Binder notes: an 80-residue minibinder against a DUF1440 domain-containing protein

The target is a DUF1440 domain-containing protein from Mucilaginibacter; the DUF label marks a domain of unknown function. Everything here, structures and outcomes alike, comes from computation: none of these binders has been made or tested, and every binding effect is a prediction.

Target sequence: MNLRKIFTAGTAGTAAMTLFSYAVSKAAKKNFLEPEIVAQLLNRVTMLNKQSSKLAGWGSHLSIGYLFTSVYDKYLELKKTRPSLANALLLGTVGSVSGILIWKTVFKAYPNPIGIDLKNFYRQLFIAHLVFGAGVALAYELDDLEVVKPGPFYIESDYIFI

Starting design: LAFYFRKDYKDYYYDEDDNYFDSEEDLDKMYDRRIPPIKPMSPEESLEVAGDILFLMVGLPAIIFNLIFKKFFGVDDFIV

Modelled complex:
């Protein structure tokens, strides 16, 4: 497994889906940000303060991003395939199903104690994970392009043609 | 990990405007309303409940995917 690619692509994919959920949250005037929902849940059902709850929420959000990126990295290795639109959408679909099942289980144990609009949360969550898969796949492709390009000292156009 | 469903929590402690979001300040107001836990808990109980939630969200998926790769692809110790 390539730990550097998992870190860079996982961060990129997580950031992309977070920006998507933030935009949806602003448009709907309702909070759908997963890491803040985790933080608010922990703060509500435990004695954890705001700072500890936010650290746990955002930390777990990144951790799950790296988990699914690791799953993707291993999938590409075993199938001996390159990042593509098809496997990006596969990753996003696996992520969305997993995420929806996890949240349904959590809200069965702690019935919506922070008043989340669950129907629209699950709708945006599905699309957000597709955004995650695209971000991960794109970050993998950009790393591959960097490997084949010459160094910065191979720039011919501006100085050669004076 | 002693995970089980908690059913002693009551929803009427939340405000209908608690999920409102127009800016990041609105997220911080959720913490300012100072809604107490359902019952007093020790620090140890709080860490146990927090650990159960975080395990369900991150740990359990990691174990499941590790088992999927082991069983269906013959990969041992995918996630160490």
């Amino acid at each position: 497994m390539n730990l550097r690619k998992i870190f860079t692509a996982g961060t990129a994919g997580t950031a992309a889906m977070t920006l998507f959920s933030y935009a949806v949250s602003k448009a709907a005037k309702k909070n759908f940000l997963e890491p803040e929902i985790v933080a608010q849940l922990l703060n509500r059902v435990t004695m954890l303060n705001k700072q500890s709850s936010k650290l746990a929420g955002w930390g777990s959000h990144l951790s799950i991003g790296y988990l699914f990126t690791s799953v993707y990295d291993k999938y590409l290795e075993l199938k001996k395939t390159r990042p593509s639109l098809a496997n990006a959408l596969l990753l996003g679909t696996v992520g969305s199903v997993s995420g929806i099942l996890i949240w349904k289980t959590v809200f069965k144990a702690y019935p919506n104690p922070i008043g989340i609009d669950l129907k629209n949360f699950y709708r945006q969550l599905f699309i957000a994970h597709l955004v995650f898969g695209a971000g991960v796949a794109l970050a993998y492709e950009l790393d591959d392009l960097e490997v084949v390009k010459p160094g910065p000292f191979y720039i011919e156009s501006d100085y050669i043609f004076i | 990990l002693a995970f089980y469903f908690r059913k002693d929590y009551k929803d009427y402690y939340y405000d209908e405007d608690d999920n409102y979001f127009d800016s990041e300040e609105d997220l911080d107001k959720m913490y300012d309303r100072r809604i107490p836990p359902i019952k007093p808990m020790s620090p140890e109980e709080s860490l146990e409940v927090a650990g159960d939630i975080l395990f369900l969200m991150v740990g359990l998926p990691a174990i499941i995917f590790n088992l999927i790769f082991k069983k269906f692809f013959g990969v041992d110790d995918f996630i160490v």

The starting design has a long N-terminal loop, a short helix, a connecting loop, a long second helix and a short tail. In the modelled complex, the N-terminal loop runs past target residues Tyr110 to Ile116 and on to the lysine-rich stretch Lys26 to Asn31. There, binder Phe21 sits among Tyr22, Ser25, Lys26, Lys30 and Asn31, while binder Asp22 forms a salt bridge with Lys29. In the short helix, Asp28 pairs with Lys50 and Lys54. The connecting loop and the start of the second helix lie near target residues Arg44 to Met47. Further along, the second helix is mostly greasy: Ile53 meets Leu41, Leu42 and Tyr110, Phe65 meets Phe68, Val71 and Val94, and Phe69 meets Val71, Lys74 and Leu78.

The first mutant, D11E/A62I, is inferior to the starting design by the score. Binder residue 11 is in the N-terminal loop and has no lasting contact with the target as either Asp or Glu. Residue 62 is in the second helix, against the target's Leu67, and Ile62 keeps that neighbor. Nearby, however, Pro61 loses Ile64, Phe69 loses Leu78 and Phe78 loses Ser70. The bulkier side chain may crowd this packed stretch, though the pair of replacements is not separated. The starting design remains the current lead.

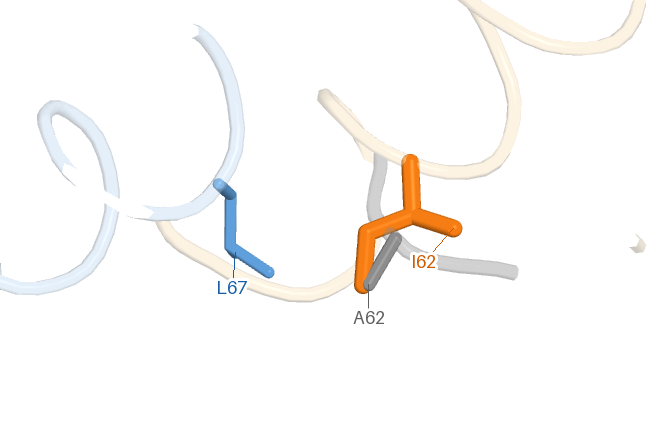
A62I in close-up, with the old side chain in gray, the new one in orange and the target's Leu67 in blue. Dashes in these pictures mark polar contacts in a single prediction; the description keeps to bonds found in a majority of the models.

Y9W/Y20E is level with the current lead by the score. Both positions are in the N-terminal loop. Tyr9 rests against the target's Pro113, whereas Trp9 lies against Met47 in a shifted pose. Tyr20 covers Lys29; Glu20 only grazes Lys29 and Lys30, with no salt bridge to either. The shift brings new backbone hydrogen bonds from Phe3 and Tyr4 to the region of Asn49 and Ser52, but it costs Arg6 its contact with Tyr110 and Asp28 its salt bridge with Lys50. These gains and losses may roughly cancel. The lead does not change.

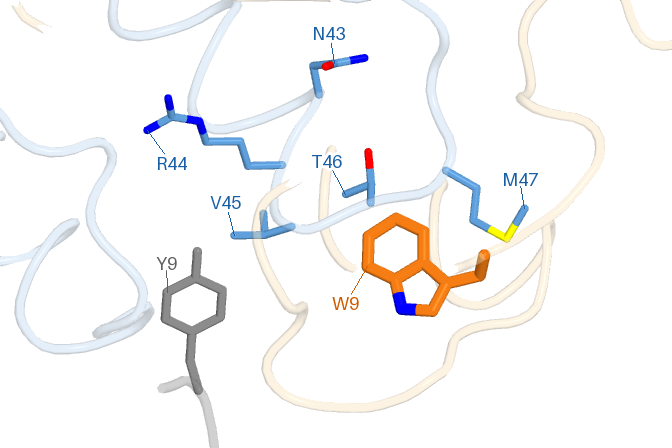
Y9W in close-up, the old binder laid onto the new pose, with the target's Asn43, Arg44, Val45, Thr46 and Met47.

L1M/P40G is superior by the score and becomes the current lead, so Met1 and Gly40 are carried forward. Neither position touches the target before or after: residue 1 is the chain start, and residue 40 is in the connecting loop. The changes appear next door, where Asp32 now hydrogen-bonds to the target's Asn43 through both its backbone and its side chain, and Arg34 lies against Arg44. Arg6 loses Tyr110. Glycine is more flexible than proline, which may let the connecting loop settle better, but the contacts do not prove it, and L1M may contribute.

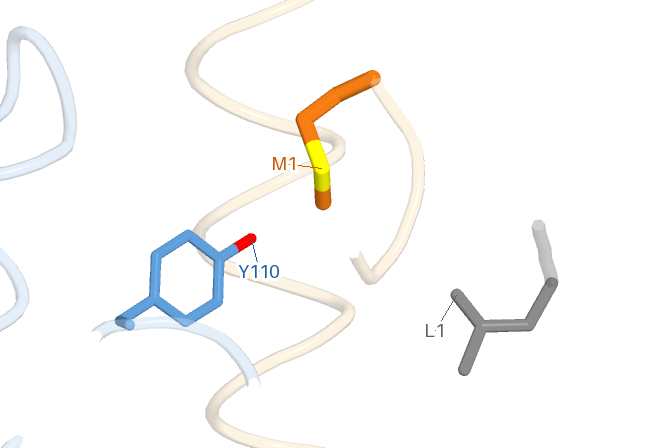
L1M in close-up, the old binder laid onto the new pose, with the target's Tyr110.

Against this lead, Y13F/F69D is far inferior by the score. In the N-terminal loop, Tyr13 touches the target's Gly115, and Phe13 touches Asn112 instead. In the second helix, Phe69 covers Val71, Lys74 and Leu78. Asp69 gains a salt bridge with Lys74 but gives up Val71 and Leu78. A small charged side chain probably cannot replace the greasy surface of a phenyl ring here, even with a lysine in reach. Y13F comes along with it, so the blame is not fully assigned. The lead stays.

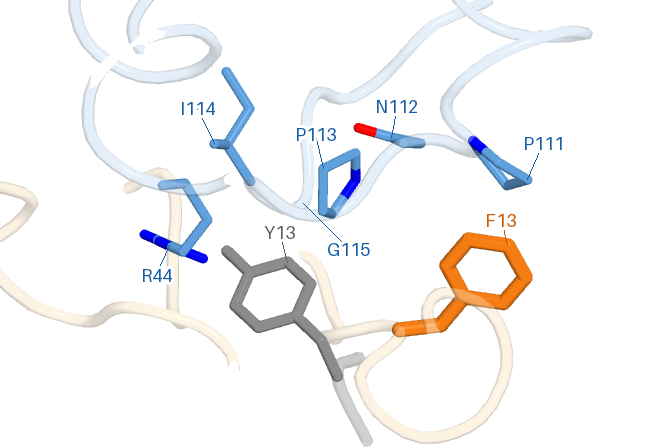
Y13F in close-up, with the target's Arg44, Pro111, Asn112, Pro113, Ile114 and Gly115.

The mutant F21E/S46Q also falls far below the current lead by the score. Phe21, in the N-terminal loop, nestles among Tyr22, Ser25, Lys26, Lys30 and Asn31 and shares a backbone-to-backbone hydrogen bond with Lys29. Glu21 loses all of this and finds no salt bridge, despite the lysines around it. Asp22 also loses its salt bridge with Lys29, and Asp28 loses Lys54. At the start of the second helix, by contrast, Gln46 keeps the side-chain hydrogen bond to the backbone of Met47 and adds contact with Thr46. The likelier cause is therefore the missing aromatic ring at 21. The lead is unchanged.

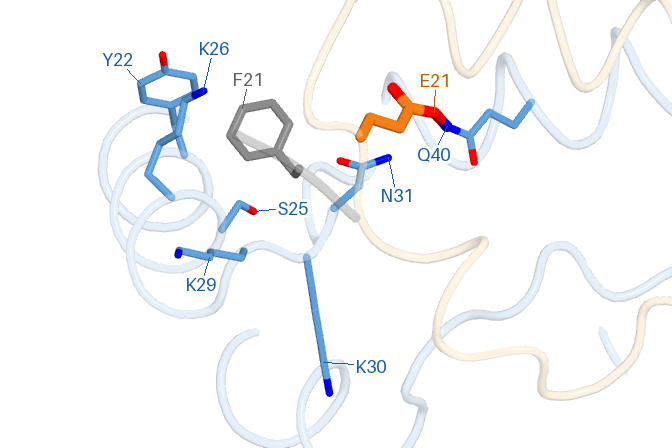
F21E in close-up, with the target's Tyr22, Ser25, Lys26, Lys29, Lys30, Asn31 and Gln40.

With Y4F/A50S, the result is inferior by the score. Residue 4, in the N-terminal loop, lightly brushes the target's Ala109 as Tyr or Phe. Residue 50, in the second helix, sits close to Leu42, Thr46 and Leu48 as Ala or Ser. The one recorded loss is elsewhere: the side chain of Arg34 no longer hydrogen-bonds to the backbone of Leu48. The contacts do not really explain the drop. Neither replacement is kept.

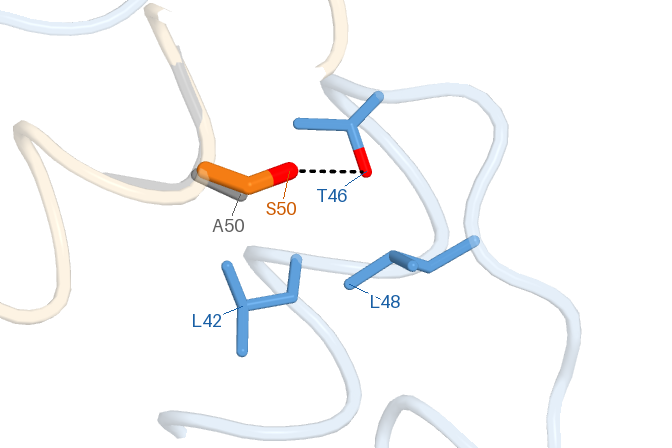
A50S in close-up, with the target's Leu42, Thr46 and Leu48.

Y4M/F5V makes no real difference by the score. Met4 brushes Ala109 just as Tyr4 does. Beside it in the N-terminal loop, Phe5 rests against Lys108 and Ala109, while the smaller Val5 reaches only Ala109. This edge of the interface seems tolerant of a modest loss of contact, at least for this pair. The current lead keeps Tyr4 and Phe5.

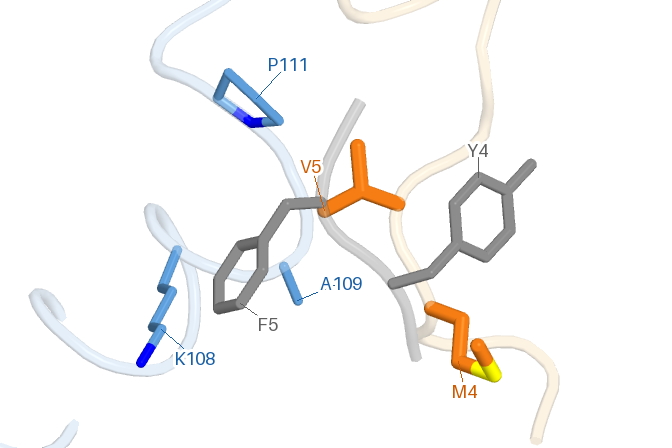
F5V and Y4M in close-up, with the target's Lys108, Ala109 and Pro111.

D22Y/V49Y is far inferior by the score, and the binder settles into a different pose. Asp22, in the N-terminal loop, forms salt bridges with Lys26 and Lys29 and a backbone hydrogen bond to Lys26. Tyr22 moves to Arg44 and Gly115 instead. In the second helix, Val49 touches Thr46 and Tyr110, and the larger Tyr49 meets Leu42, Val45 and Thr46. Asn19 loses its backbone pairing with Asn31, and Phe21 loses the target's Tyr22. Swapping a negative charge for a neutral ring beside lysines likely hurts, though the bulk added at 49 may matter as much. The lead stands.

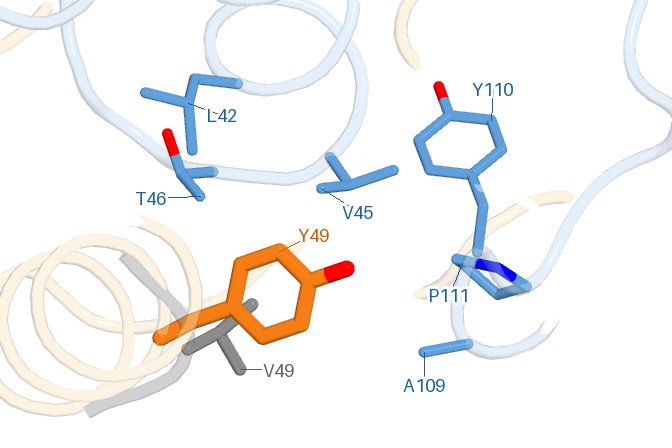
V49Y in close-up, with the target's Leu42, Val45, Thr46, Ala109, Tyr110 and Pro111.

F21R/Y31A is inferior by the score. Arg21 keeps the backbone pairing with Lys29 and touches Lys29, Lys30 and Asn31, but loses Tyr22, Ser25 and Lys26. Tyr31, just after the short helix, hydrogen-bonds to the target's Glu36 and spreads over Ala39, Gln40, Asn43, Lys50 and Lys54; Ala31 merely grazes Asn43 and Lys50. Both replacements remove aromatic surface, which probably accounts for much of the loss, but their shares cannot be told apart. The lead keeps Phe21 and Tyr31.

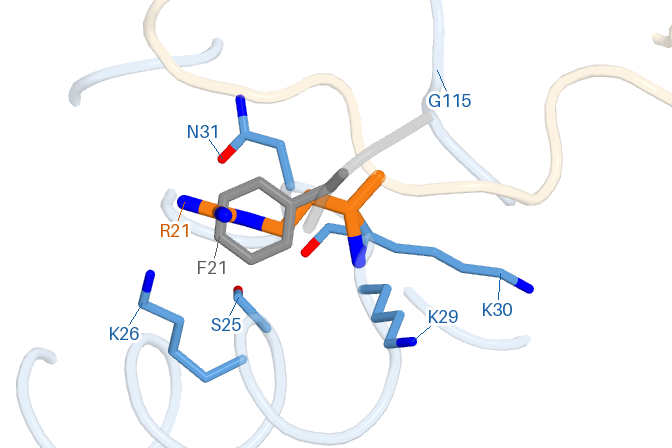
F21R in close-up, the old binder laid onto the new pose, with the target's Ser25, Lys26, Lys29, Lys30, Asn31 and Gly115.

F69H/F73Y, both in the second helix, is far inferior by the score. His69 keeps Lys74 but loses Val71 and Leu78, the same two neighbors that Asp69 gives up. Tyr73 stays against Leu78, as Phe73 does. In the tail, Val75 loses Lys74 and Leu78, and Phe78 loses Ser70. A more polar ring at 69 seems a poor match for the greasy part of this surface, although F73Y could share the blame. The lead does not move.

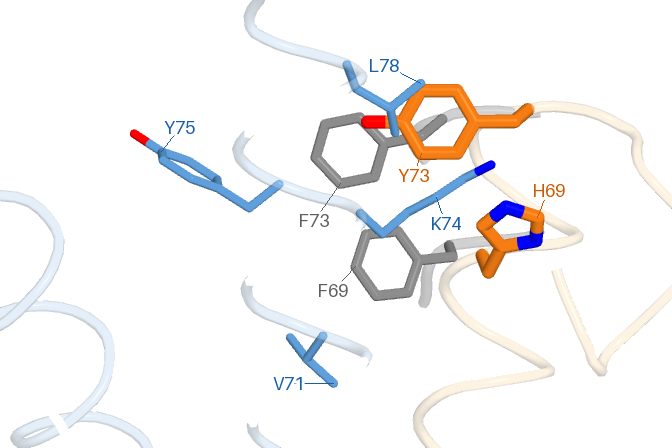
F69H and F73Y in close-up, with the target's Val71, Lys74, Tyr75 and Leu78.

F5I/F65L is another far inferior mutant by the score. Ile5 keeps Ala109 and loses Lys108, much as Val5 does. Leu65, in the second helix, holds Phe68, Val71 and Val94 and even adds Leu67. The tail loses Val75 on Lys74 and Phe78 on Ser70. Leucine lacks the flat ring of phenylalanine, which may matter at 65, but the listed contacts do not account for so large a drop. The current lead keeps both phenylalanines.

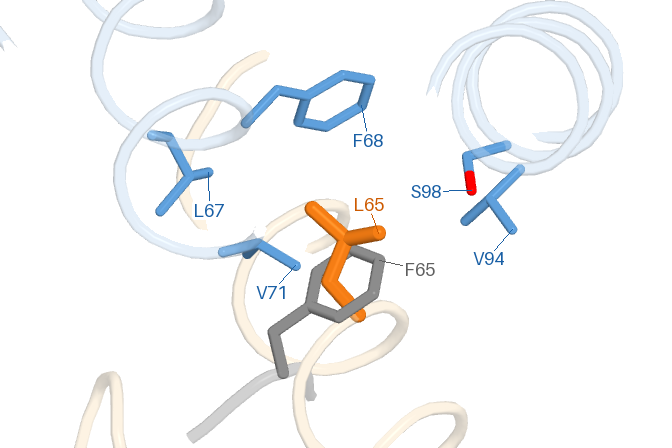
F65L in close-up, with the target's Leu67, Phe68, Val71, Val94 and Ser98.

R6N/A50D is far inferior by the score, and the prediction no longer places the binder with any confidence, so its new contacts cannot be read. In the lead, Arg6 grazes Ala109 and Pro111 from the N-terminal loop, and Ala50 sits close to Leu42, Thr46 and Leu48. A negative charge at 50, next to two leucines, is a plausible cause, but R6N is not ruled out. The lead remains.

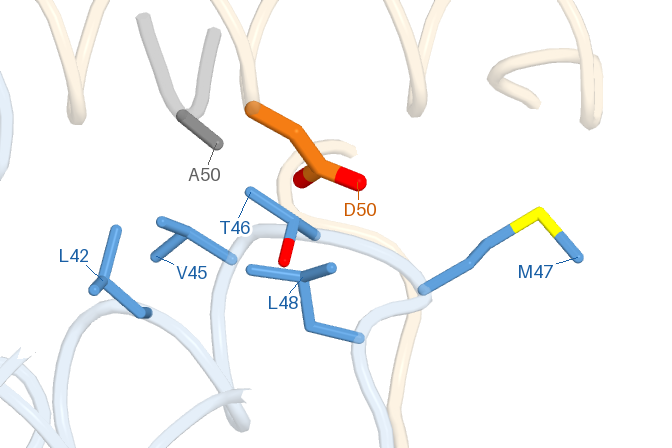
A50D in close-up, the variant laid onto the earlier design's pose, with the target's Leu42, Val45, Thr46, Met47 and Leu48.

For Y9D/S42N, the verdict is again far inferior by the score, with a shifted pose. Tyr9 lies against the target's Pro111 and Pro113; Asp9 touches nothing for long. Residue 42, in the connecting loop, grazes Met47 as either Ser or Asn. Phe5 loses Ala109, and Asn19 loses its backbone pairing with Asn31 and its contact with Ile116. A small charged side chain probably cannot cover the prolines as a ring does. The lead keeps Tyr9 and Ser42.

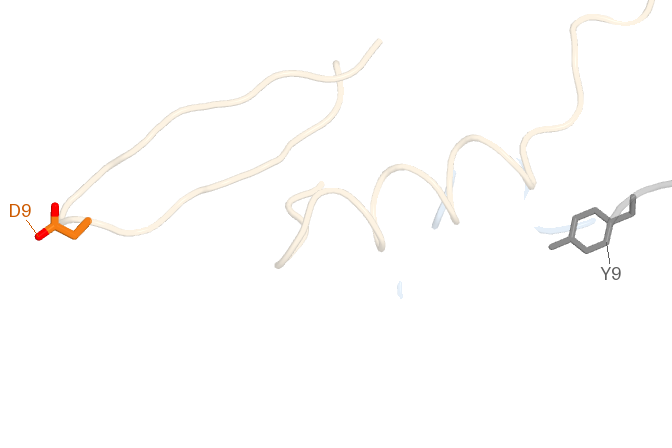
Y9D in close-up, the old binder laid onto the new pose; no target residue is close enough to be drawn.

R6L/R34L is inferior by the score. Leu6 still grazes Ala109 but not Pro111. In the connecting loop, the side chain of Arg34 hydrogen-bonds to the backbone of Thr46, Met47 and Leu48. Leu34 cannot form such bonds and lies against Gln40, Asn43, Arg44 and Ile114 instead. Asp32 also loses its hydrogen bonds to Asn43. Glu24 gains one to the target's Tyr22, which does not make up the difference. The lost polar contacts at 34 are the likelier cause, and the lead stays.

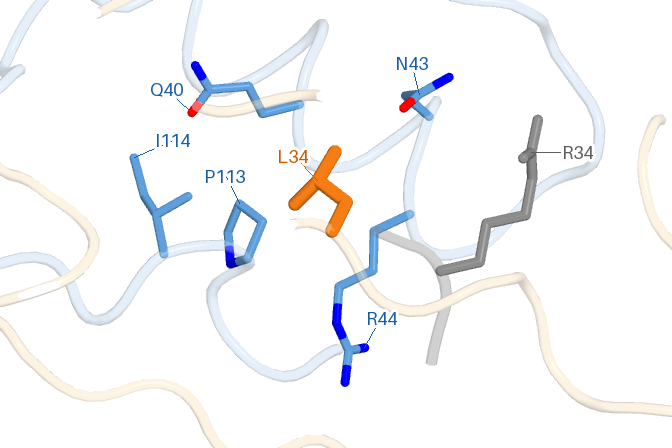
R34L in close-up, the old binder laid onto the new pose, with the target's Gln40, Asn43, Arg44, Pro113 and Ile114.

I35L/P37A is superior by the score and becomes the current lead, adding Leu35 and Ala37 to Met1 and Gly40. Both positions are in the connecting loop. Leu35 keeps the backbone pairing with the target's Arg44 and also brings its side chain against that residue. Residue 37 touches nothing before or after. Asp32 loses its side-chain hydrogen bond to Asn43. The closer fit at Arg44 may help, but P37A is not tested apart from it.

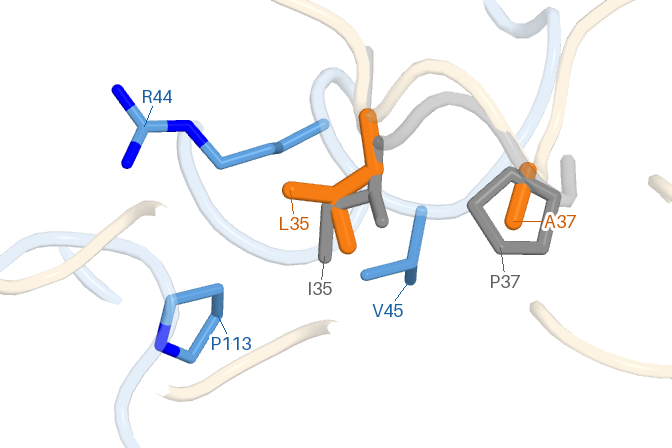
I35L and P37A in close-up, with the target's Arg44, Val45 and Pro113.

I38A/L67K is superior by the score to that lead and takes its place, so Ala38 and Lys67 are carried forward. In the connecting loop, the much smaller Ala38 still meets Val45 and Thr46, as Ile38 does. Residue 67, in the second helix, has no lasting target contact as Leu or Lys. Around them, Met57 gains Val38 and Phe65 gains Leu67, while Asp22 loses a contact with Lys29 and Leu56 loses Val106. A lysine may suit position 67 better if it faces water, but the contacts leave the gain largely unexplained.

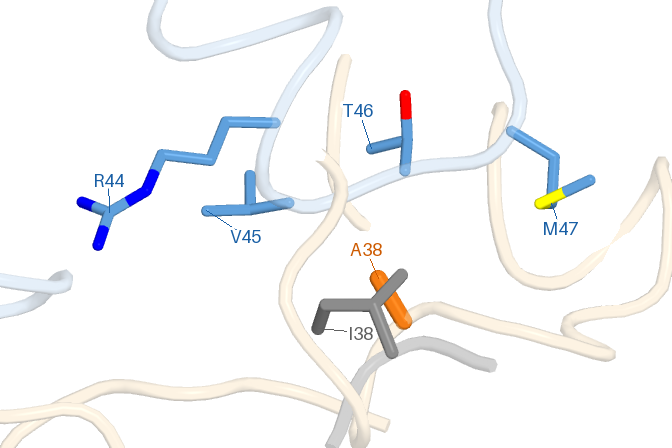
I38A in close-up, with the target's Arg44, Val45, Thr46 and Met47.

F3Y/S46V is inferior by the score. Phe3, near the chain start, rests against Tyr110, and Tyr3 loses that contact. Val46 touches Thr46, Met47 and Leu48 but drops the side-chain hydrogen bond that Ser46 makes to the backbone of Met47. Tyr4 also loses its backbone pairing with Ala109, and Phe65 loses Leu67. Valine cannot make the hydrogen bond, which may be part of the cost. The current lead keeps Phe3 and Ser46.

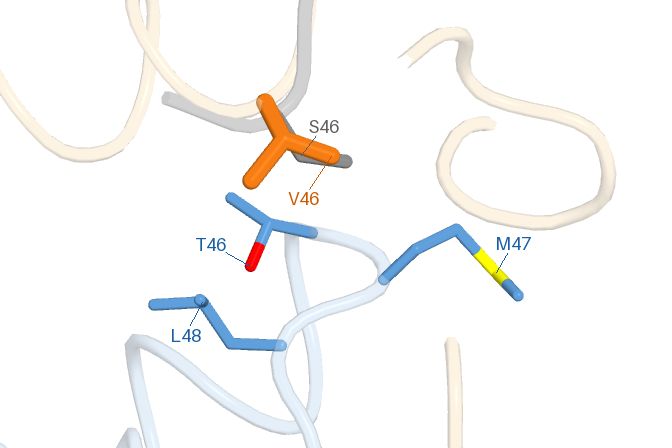
S46V in close-up, with the target's Thr46, Met47 and Leu48.

A50G/I53G, both in the second helix, is far inferior by the score. Gly50 still grazes Leu42 and Thr46 but not Leu48. Ile53 fills a spot beside Leu41, Leu42 and Tyr110; Gly53 keeps only a backbone hydrogen bond to Tyr110. Elsewhere, Tyr9 loses Pro111 and Asn19 loses Asn31. Glycine has no side chain to fill that space and also tends to loosen helices, so the loss is unsurprising. The lead holds.

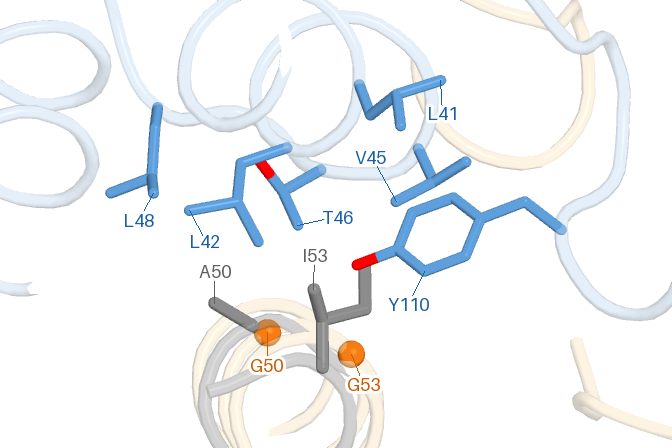
I53G and A50G in close-up, with the target's Leu41, Leu42, Val45, Thr46, Leu48 and Tyr110.

The overall best is therefore the mutant that adds I38A/L67K. It carries L1M/P40G/I35L/P37A/I38A/L67K relative to the starting design, is far superior to it by the score, and has a confidently predicted interface.

Final design: MAFYFRKDYKDYYYDEDDNYFDSEEDLDKMYDRRLPAAKGMSPEESLEVAGDILFLMVGLPAIIFNKIFKKFFGVDDFIV

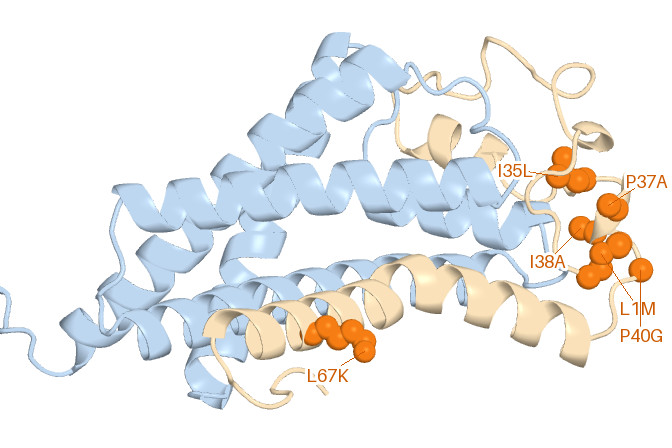
The whole final complex, with the target in pale blue, the binder in pale orange and the side chains that differ from the start as orange spheres.

Taken together, the predictions favor a binder that keeps a greasy second helix against this target. Position 69 wants a phenyl ring over Val71, Lys74 and Leu78: Asp and His both coincide with large losses, each alongside a second replacement. Phe65 and Ile53 also look worth keeping, and Ala50 is best left alone, since Ser, Asp and Gly all appear in weaker mutants. At the lysine-rich stretch, the predictions favor an aromatic residue at 21, where Glu and Arg both fare worse, with Asp22 beside it to meet the lysines. Tyr31 offers broad contact that Ala cannot. Position 9 appears to accept Tyr or Trp but not Asp. Near Thr46 to Leu48, polar side chains that reach the target's backbone, Arg34 and Ser46, seem preferable to greasy ones. The connecting loop is where improvement appears, with Gly40, Leu35, Ala37 and Ala38, though each arrives with a partner and none is proven alone. What to avoid, on these predictions, is charge or glycine in the greasy helix face, and trading an aromatic ring for a charge merely because a lysine is near.